# Mutating a minibinder against ribose 5-phosphate isomerase B

Target, ribose 5-phosphate isomerase B: MKLAIGADHAGFPLKEEVREFVKRLGHEVDDLGAYSAEPSDYPDFAEKVGLALIEGRAERGILICGSGVGVNVAANKLPGVRACMCHDTYSAHQGVEHDNMNVLVLGARIIGPALAFDLVTSFLNAAFQSQVERYTRRLNKVYAIEARYMPGSKKA

Starting binder: HHDDEEYLEELEELAEAFEEIEEYFKENKEKDGDEIESTMKEIFKVLKGHLDELEEALRSGDEDIDYLKLRIAIALMKQEVKRFRKQFL

A model of the two together, with the target as the first chain:
């Protein structure tokens, strides 16, 4: 699977471990930064990962910051991104299966590598269950909300 | 702008796809009770409005176009056309 991964400085060490892990699983990974532990701003990486998904350069994304909360909020500002912070394996696969989640968010100050690997595995092995009528019906309402409130193409 | 013709080509392809989708919904009017179908109709009605605005802006040479937003809108429209075709055709 083609993946995009990003993190701020707080998430950088865990990002490096997750990046190596997903490569060992046989995935292609586009590393969109950060590339060091020097202080940086999580919205920059949420945008880079989100654009990679929207433009079709990656199928799923992984975003990591300190708690995960801020980068999750920022990622969901981009149309076409369905980001969720998951620190339990049930949410990590159920979010894909029921809600077509395409970005997994992790908090590097909340979890360590062992749990992160389980979460990533759960996330990547799941597929949206489009044959279940209620999942498709509800997800289409999410897409309708997104379309309805999509900003215009003009400069501000 | 040197990219405007490329974007107009993409928008023309999307306009053709939207016409096919519109014809599908006209032919399947009796299915209006299906909430999945009615939600898809709403999505494409809204996207058609965005498509028309983008086409007009590009053809008129509007200098206020935000090309990042344009690319995002085109990508989302393509994704929704692909979802429709997989689901209904």
């Amino acid at each position: 699977m083609k993946l995009a991964i990003g993190a701020d400085h707080a998430g950088f060490p865990l990002k490096e471990e997750v990046r190596e892990f997903v490569k060992r699983l046989g995935h292609e990974v586009d590393d969109l930064g950060a590339y060091s532990a020097e202080p940086s701003d999580y919205p920059d990486f949420a945008e880079k990962v989100g654009l990679a998904l929207i433009e079709g350069r990656a199928e799923r994304g992984i975003l990591i910051c300190g708690s995960g909360v801020g980068v999750n909020v920022a990622a969901n500002k981009l149309p076409g991104v369905r980001a969720c912070m998951c620190h339990d394996t049930y949410s990590a696969h159920q979010g894909v299966e029921h809600d077509n989640m395409n970005v997994l968010v992790l908090g590097a100050r909340i979890i360590g590598p062992a749990l992160a690997f389980d979460l990533v595995t759960s996330f990547l092995n799941a597929a949206f269950q489009s044959q279940v009528e209620r999942y498709t019906r509800r997800l289409n309402k999410v897409y309708a909300i997104e379309a309805r409130y999509m900003p215009g193409s003009k400069k501000a | 702008h040197h990219d405007d013709e490329e974007y107009l080509e993409e928008l023309e392809e999307l306009a053709e796809a939207f016409e096919e989708i519109e014809e599908y919904f006209k032919e399947n009017k009796e299915k209006d009770g299906d909430e999945i179908e009615s939600t898809m109709k709403e999505i494409f009605k809204v996207l058609k409005g965005h498509l028309d605005e983008l086409e007009e802006a590009l053809r008129s040479g509007d200098e206020d176009i935000d090309y990042l937003k344009l690319r995002i809108a085109i990508a989302l429209m393509k994704q929704e056309v692909k979802r429709f075709r997989k689901q209904f055709l």

All structures and binding outcomes here are computed predictions, not measurements.

## Design 1: V46Y

Once V46Y was introduced, predicted binding became neither tighter nor weaker. Val46, on binder helix 2, had rested against target Ala147. Tyrosine kept that contact and hydrogen-bonded to target Arg148, to no evident benefit, so the starting binder remained the incumbent.

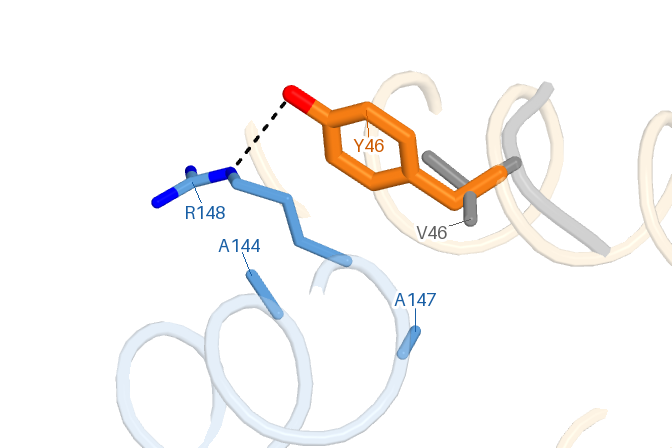
V46Y, with the old side chain gray, the new one orange and target Ala144, Ala147 and Arg148 blue. In every panel, a dashed line is a polar contact in that particular model; the description keeps to bonds found in a majority of the models.

## Design 2: V46I

Following V46I, the binder was predicted to bind about as tightly as the incumbent. Isoleucine also reached beyond target Ala147 to Arg148, suggesting that extra contact here was worth little. Valine stayed.

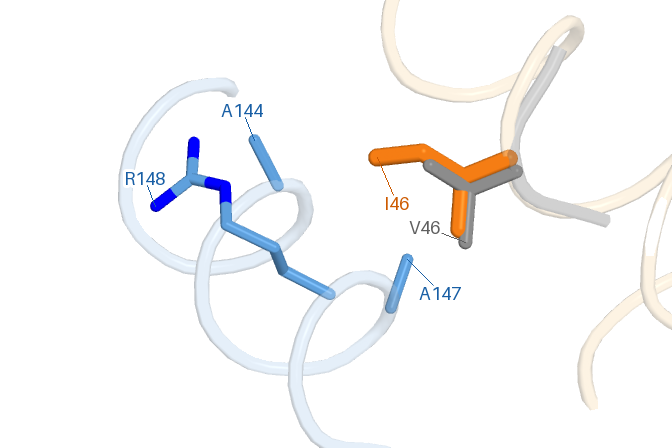
V46I beside target Ala144, Ala147 and Arg148.

## Design 3: A57R and D62P

In the A57R/D62P variant, the modelled interaction was greatly weakened, and the incumbent stood. Binder Ala57 had grazed target Lys154, while Asp62, in the following loop, had formed a salt bridge with it. Proline removes that charge and restricts the backbone, but the variant could not be placed reliably, leaving the cause uncertain.

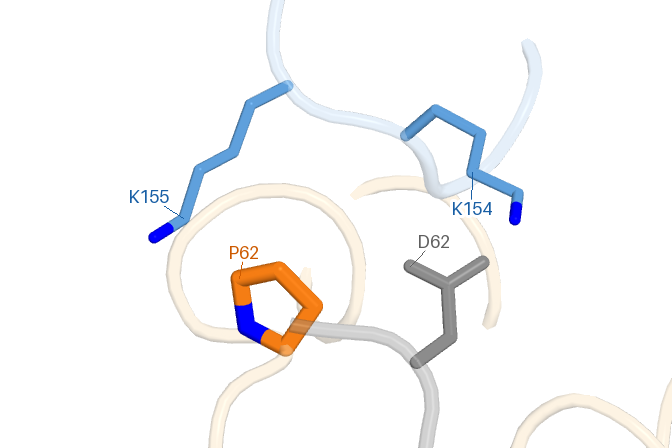
D62P overlaid on the earlier pose, with target Lys154 and Lys155.

## Design 4: Q79R

With Q79R on the binder, predicted affinity increased, giving a new incumbent. On binder helix 3, Gln79 had only brushed target Leu53 and Ile54. Arginine lay against target Tyr143 and formed a salt bridge with Glu146, which binder Leu76 now touched too. These gains apparently outweighed the nearby positive charge of target Arg82.

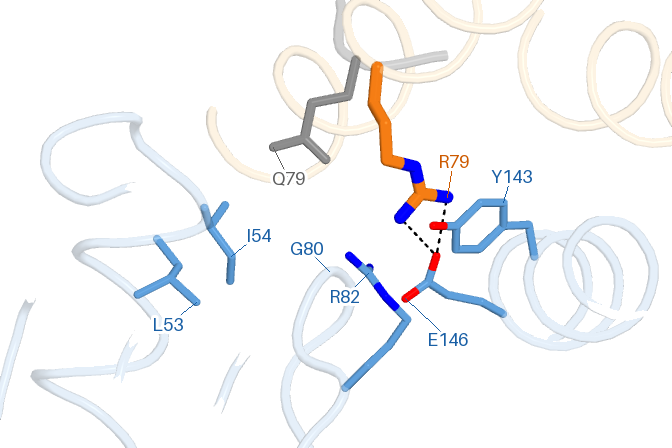
Q79R among target Arg82, Tyr143 and Glu146.

## Design 5: L54T

Judged against the incumbent, the L54T variant's predicted hold was firmer, and it took over. Binder Leu54 had simply leaned on target Ser153, whereas threonine hydrogen-bonded to it, and binder Lys69 gained a hydrogen bond to the target's Lys154 backbone. A small hydroxyl side chain probably suited this polar loop better.

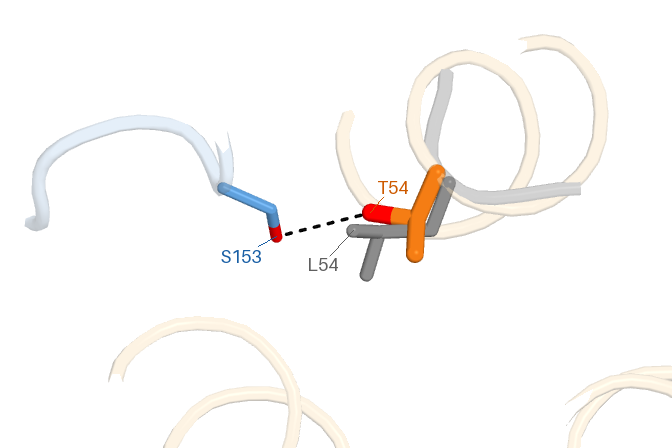
L54T next to target Ser153.

## Design 6: H50Y and K86M

Incorporating H50Y and K86M was predicted to reduce affinity sharply, so neither was kept. Binder Tyr50 retained histidine's contact with target Met150, reached Gly152 and hydrogen-bonded to the Ala147 and Met150 backbone. Binder position 86 lost only a glancing contact with target Ser130. These contacts did not explain the drop.

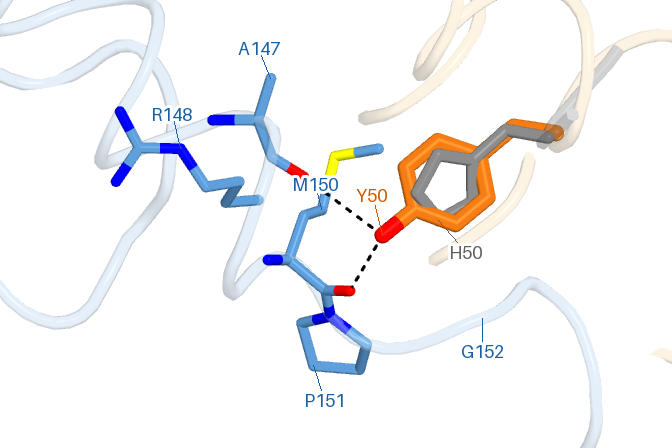
H50Y with target Ala147, Met150 and Gly152.

## Design 7: V46H and R79Q

Once V46H and R79Q were introduced, predicted binding became weaker, and the incumbent stayed. Binder His46 touched target Ala147 and Arg148, much as the harmless isoleucine had. The reversion to glutamine was the likelier cause, since it surrendered the contacts with target Tyr143 and Glu146 gained in design 4.

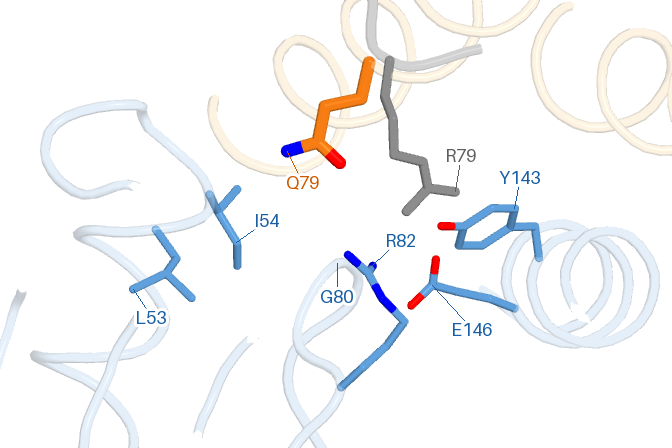
R79Q among target Arg82, Tyr143 and Glu146.

## Design 8: V46D

Following V46D, the binder was expected to bind about as tightly as the incumbent, which remained. Aspartate formed a salt bridge with target Arg148, and binder His50 gained a hydrogen bond to the target's Ala147 backbone. Position 46 seemed as indifferent to this charge as to bulk.

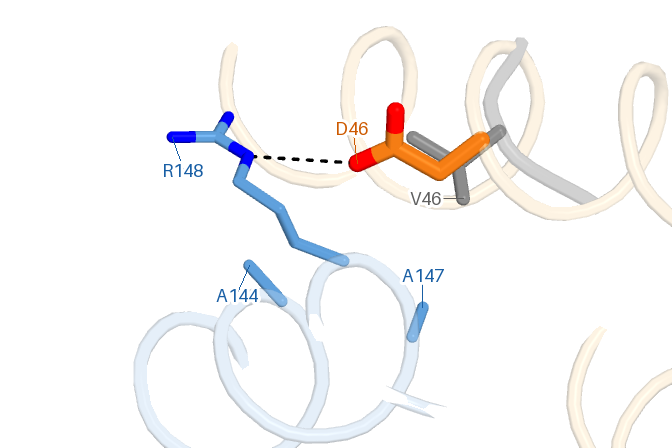
V46D beside target Ala144, Ala147 and Arg148.

## Design 9: M40F and V46D

In the M40F/V46D variant, the computed interaction was strengthened, and both mutations were carried forward. On binder helix 2, Phe40 settled against target Asn140, which methionine had scarcely reached, and the binder's Ile36 backbone gained a hydrogen bond to that asparagine. Binder Asp46 behaved as before. Because V46D alone had been neutral, the gain pointed to phenylalanine, at least alongside aspartate.

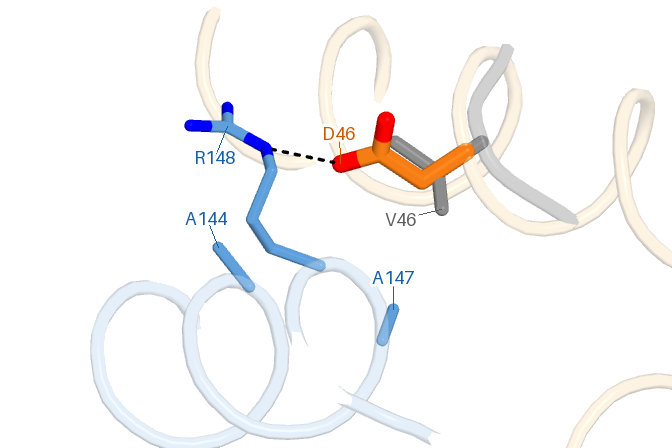
V46D facing target Ala144, Ala147 and Arg148.

## Design 10: R83S

Against the incumbent, the R83S variant's predicted hold was far looser, and it was dropped. From binder helix 3, Arg83 had hydrogen-bonded to target Asn140 and lain against Tyr143. Serine, presumably too short, made no lasting contact, and the bond from the binder's Ile36 backbone to target Asn140 vanished too.

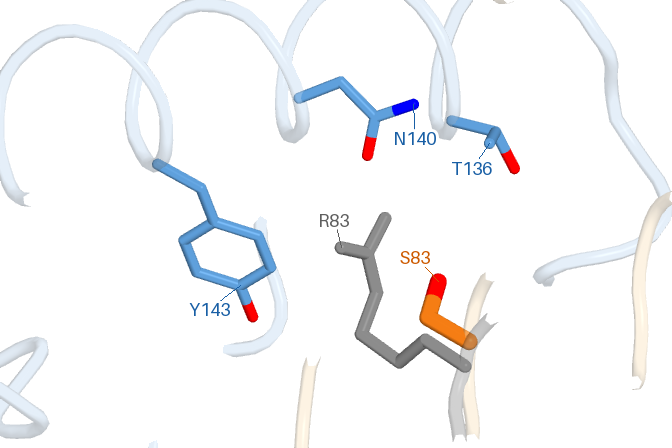
R83S with target Thr136, Asn140 and Tyr143.

## Design 11: F40Y, E63L and L68R

Incorporating F40Y, E63L and L68R reduced predicted affinity, leaving the incumbent in place. Binder Tyr40 still met target Asn140, and binder Leu63 just skimmed target Lys155. Binder Arg68 kept leucine's contact with target Leu51 and added a salt bridge to target Glu47. Nothing in these contacts accounted for the loss.

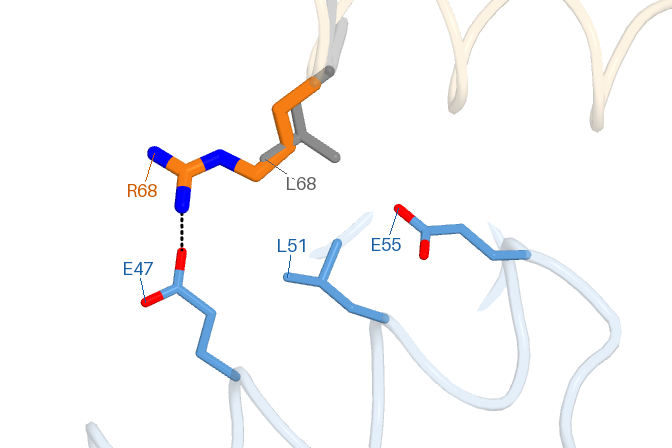
L68R near target Glu47, Leu51 and Glu55.

## Design 12: T54I, I72M and L76S

Once T54I, I72M and L76S were introduced, modelled binding became much weaker, and none was retained. Isoleucine could not replace threonine's hydrogen bond to target Ser153, and serine gave up leucine's packing against target Pro79 and Glu146. Binder Met72 preserved the contacts with target Ile54 and Pro79, making the other mutations the more plausible causes, though neither was isolated.

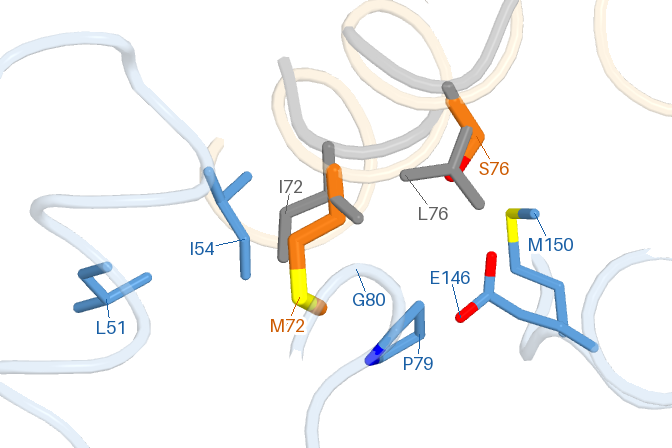
I72M and L76S with target Ile54, Pro79, Glu146 and Met150.

## Design 13: R83Q

Following R83Q, the binder was predicted to bind far less tightly, so arginine stayed. Although longer than serine and able to hydrogen-bond, glutamine lost the same contacts with target Asn140 and Tyr143. The site appeared to need arginine's reach or its flat guanidinium group.

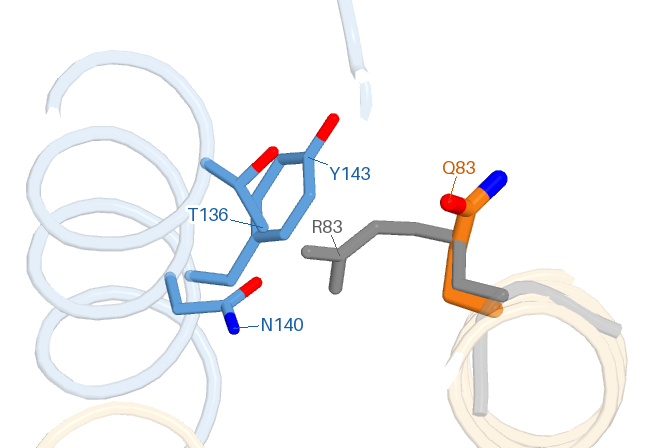
R83Q with target Thr136, Asn140 and Tyr143.

## Design 14: I65V, A73E and E80R

In the I65V/A73E/E80R variant, the predicted interaction was severely weakened, and the incumbent stood. Binder Ile65 and Ala73 had lightly touched the target loop around Ser153, while binder Glu80 had rested on target Tyr143. The altered charges may have disturbed helix 3's fit, but no trustworthy pose emerged to show how.

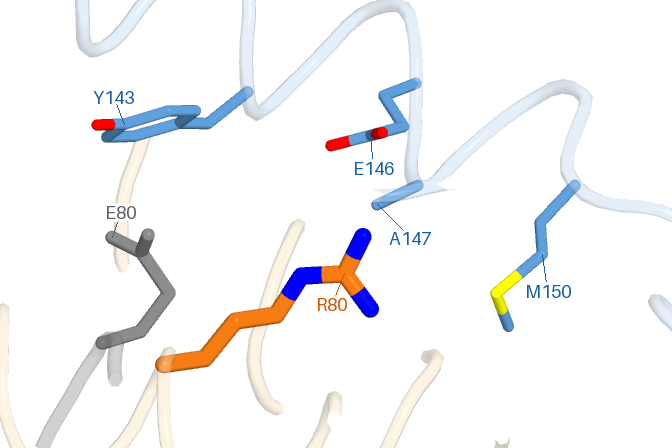
E80R near target Tyr143, Glu146, Ala147 and Met150.

## Design 15: E37F, E56K and K78R

With E37F, E56K and K78R on the binder, computed affinity increased, and this became the incumbent. None of these positions consistently touched the target before or after, so contacts offered no explanation. Reduced negative charge or altered helix stability might have contributed.

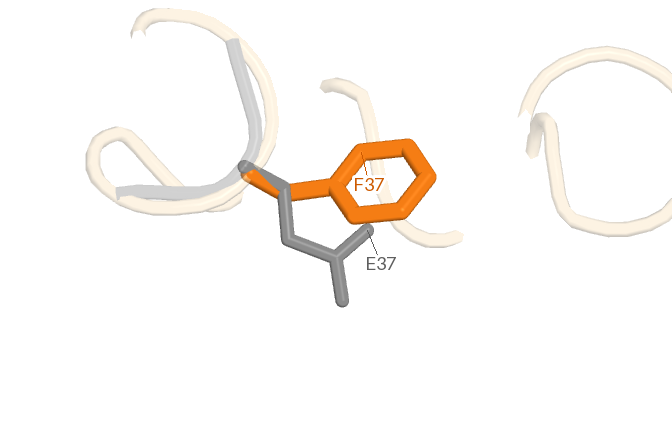
E37F, with no target residue close enough to draw.

## Design 16: E35Q, K69F and I72L

Compared with the incumbent, the E35Q/K69F/I72L variant's predicted hold was much looser, and it was discarded. Binder Gln35 exchanged a salt bridge with target Lys141 for a hydrogen bond, and binder Leu72 lost target Pro79. Binder Phe69 spread along the target loop from Met150 to Ser153, while binder Thr54 lost its hydrogen bond there. The added packing apparently could not compensate, though no single mutation could be blamed.

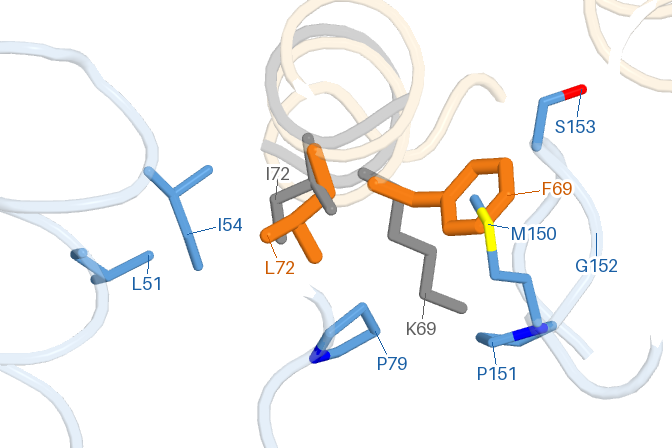
K69F and I72L with target Ile54, Pro79, Met150 and Ser153.

## Design 17: T39E, E53R and L76S

Incorporating T39E, E53R and L76S cut predicted affinity steeply, and the incumbent remained. Binder Glu39 still lay against target Asn140 and Lys141, but the binder's Ile36 backbone lost its bond to that asparagine. Binder position 53 shed only marginal contacts. Serine again gave up packing against target Pro79 and Glu146, casting suspicion on L76S without isolating it.

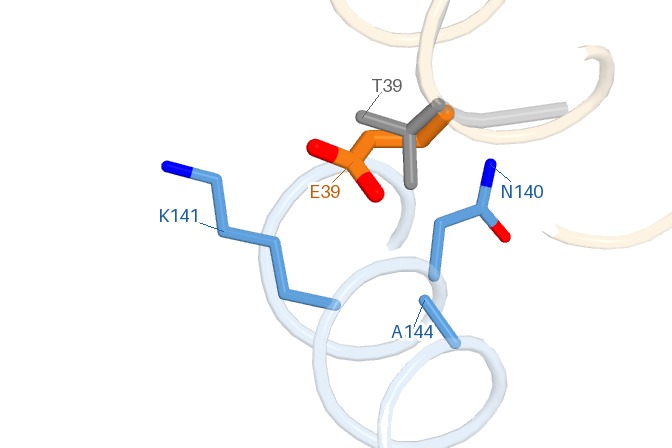
T39E beside target Asn140, Lys141 and Ala144.

## Design 18: T39S, H50Q and T54L

Once T39S, H50Q and T54L were introduced, predicted binding became far weaker, and none was kept. Binder Ser39 traded packing against target Asn140 and Lys141 for a hydrogen bond to the asparagine, while binder Gln50 reproduced histidine's contacts. Restoring leucine removed the hydrogen bond to target Ser153 gained in design 5, probably explaining part of the loss.

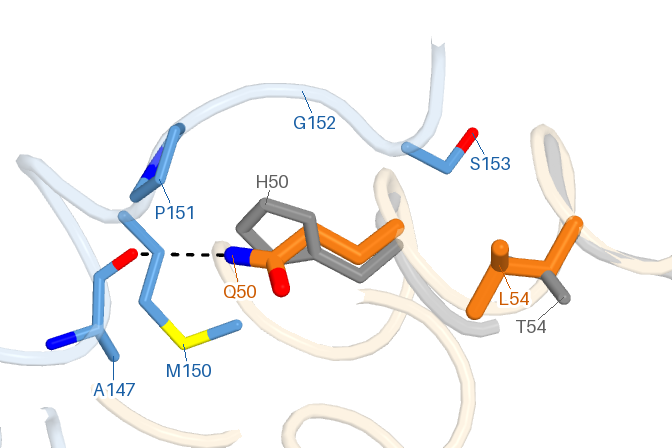
H50Q and T54L with target Ala147, Met150 and Ser153.

## The best design and what the target favors

Design 15 was the best overall, predicted to bind far better than the start. It carried E37F, M40F, V46D, L54T, E56K, K78R and Q79R.

Final binder: HHDDEEYLEELEELAEAFEEIEEYFKENKEKDGDEIFSTFKEIFKDLKGHLDETEKALRSGDEDIDYLKLRIAIALMRREVKRFRKQFL

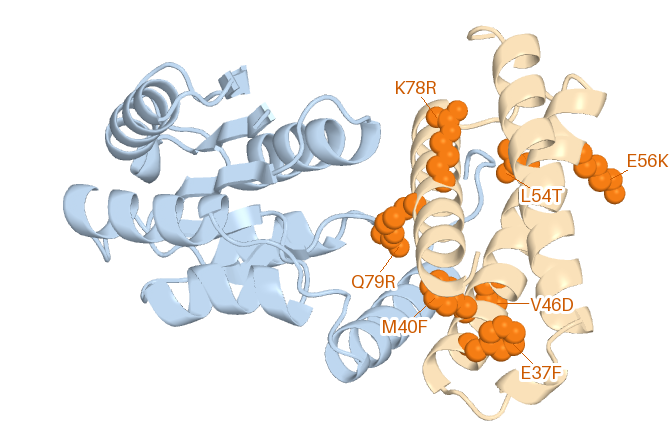
The final complex, with the target pale blue, the binder pale orange and side chains changed from the start as orange spheres.

The predictions favored a binder that engaged the target helix bearing Asn140, Tyr143 and Glu146, using arginines at binder positions 79 and 83 and phenylalanine at 40. At the target's Ser153 loop, they preferred a hydrogen-bonding threonine to leucine at binder position 54.

Less direct evidence, from combined mutations, supported keeping hydrophobic binder Ile72 and Leu76 against target Pro79, acidic binder Glu35 opposite target Lys141, and binder Thr39 and His50. Other contacts persisted but were never varied: packing by binder Ile36 and Ile43, salt bridges from binder Glu42 and Arg71, and backbone bonds from binder Asp64 and Asp66 to the target loop.

Binder position 46 tolerated aromatic, branched and acidic side chains without predicted gain, so added contact alone was a poor guide. The predictions argued against shortening either key arginine and, more tentatively, against serine at binder position 76, proline at 62 or new charges at 73 and 80.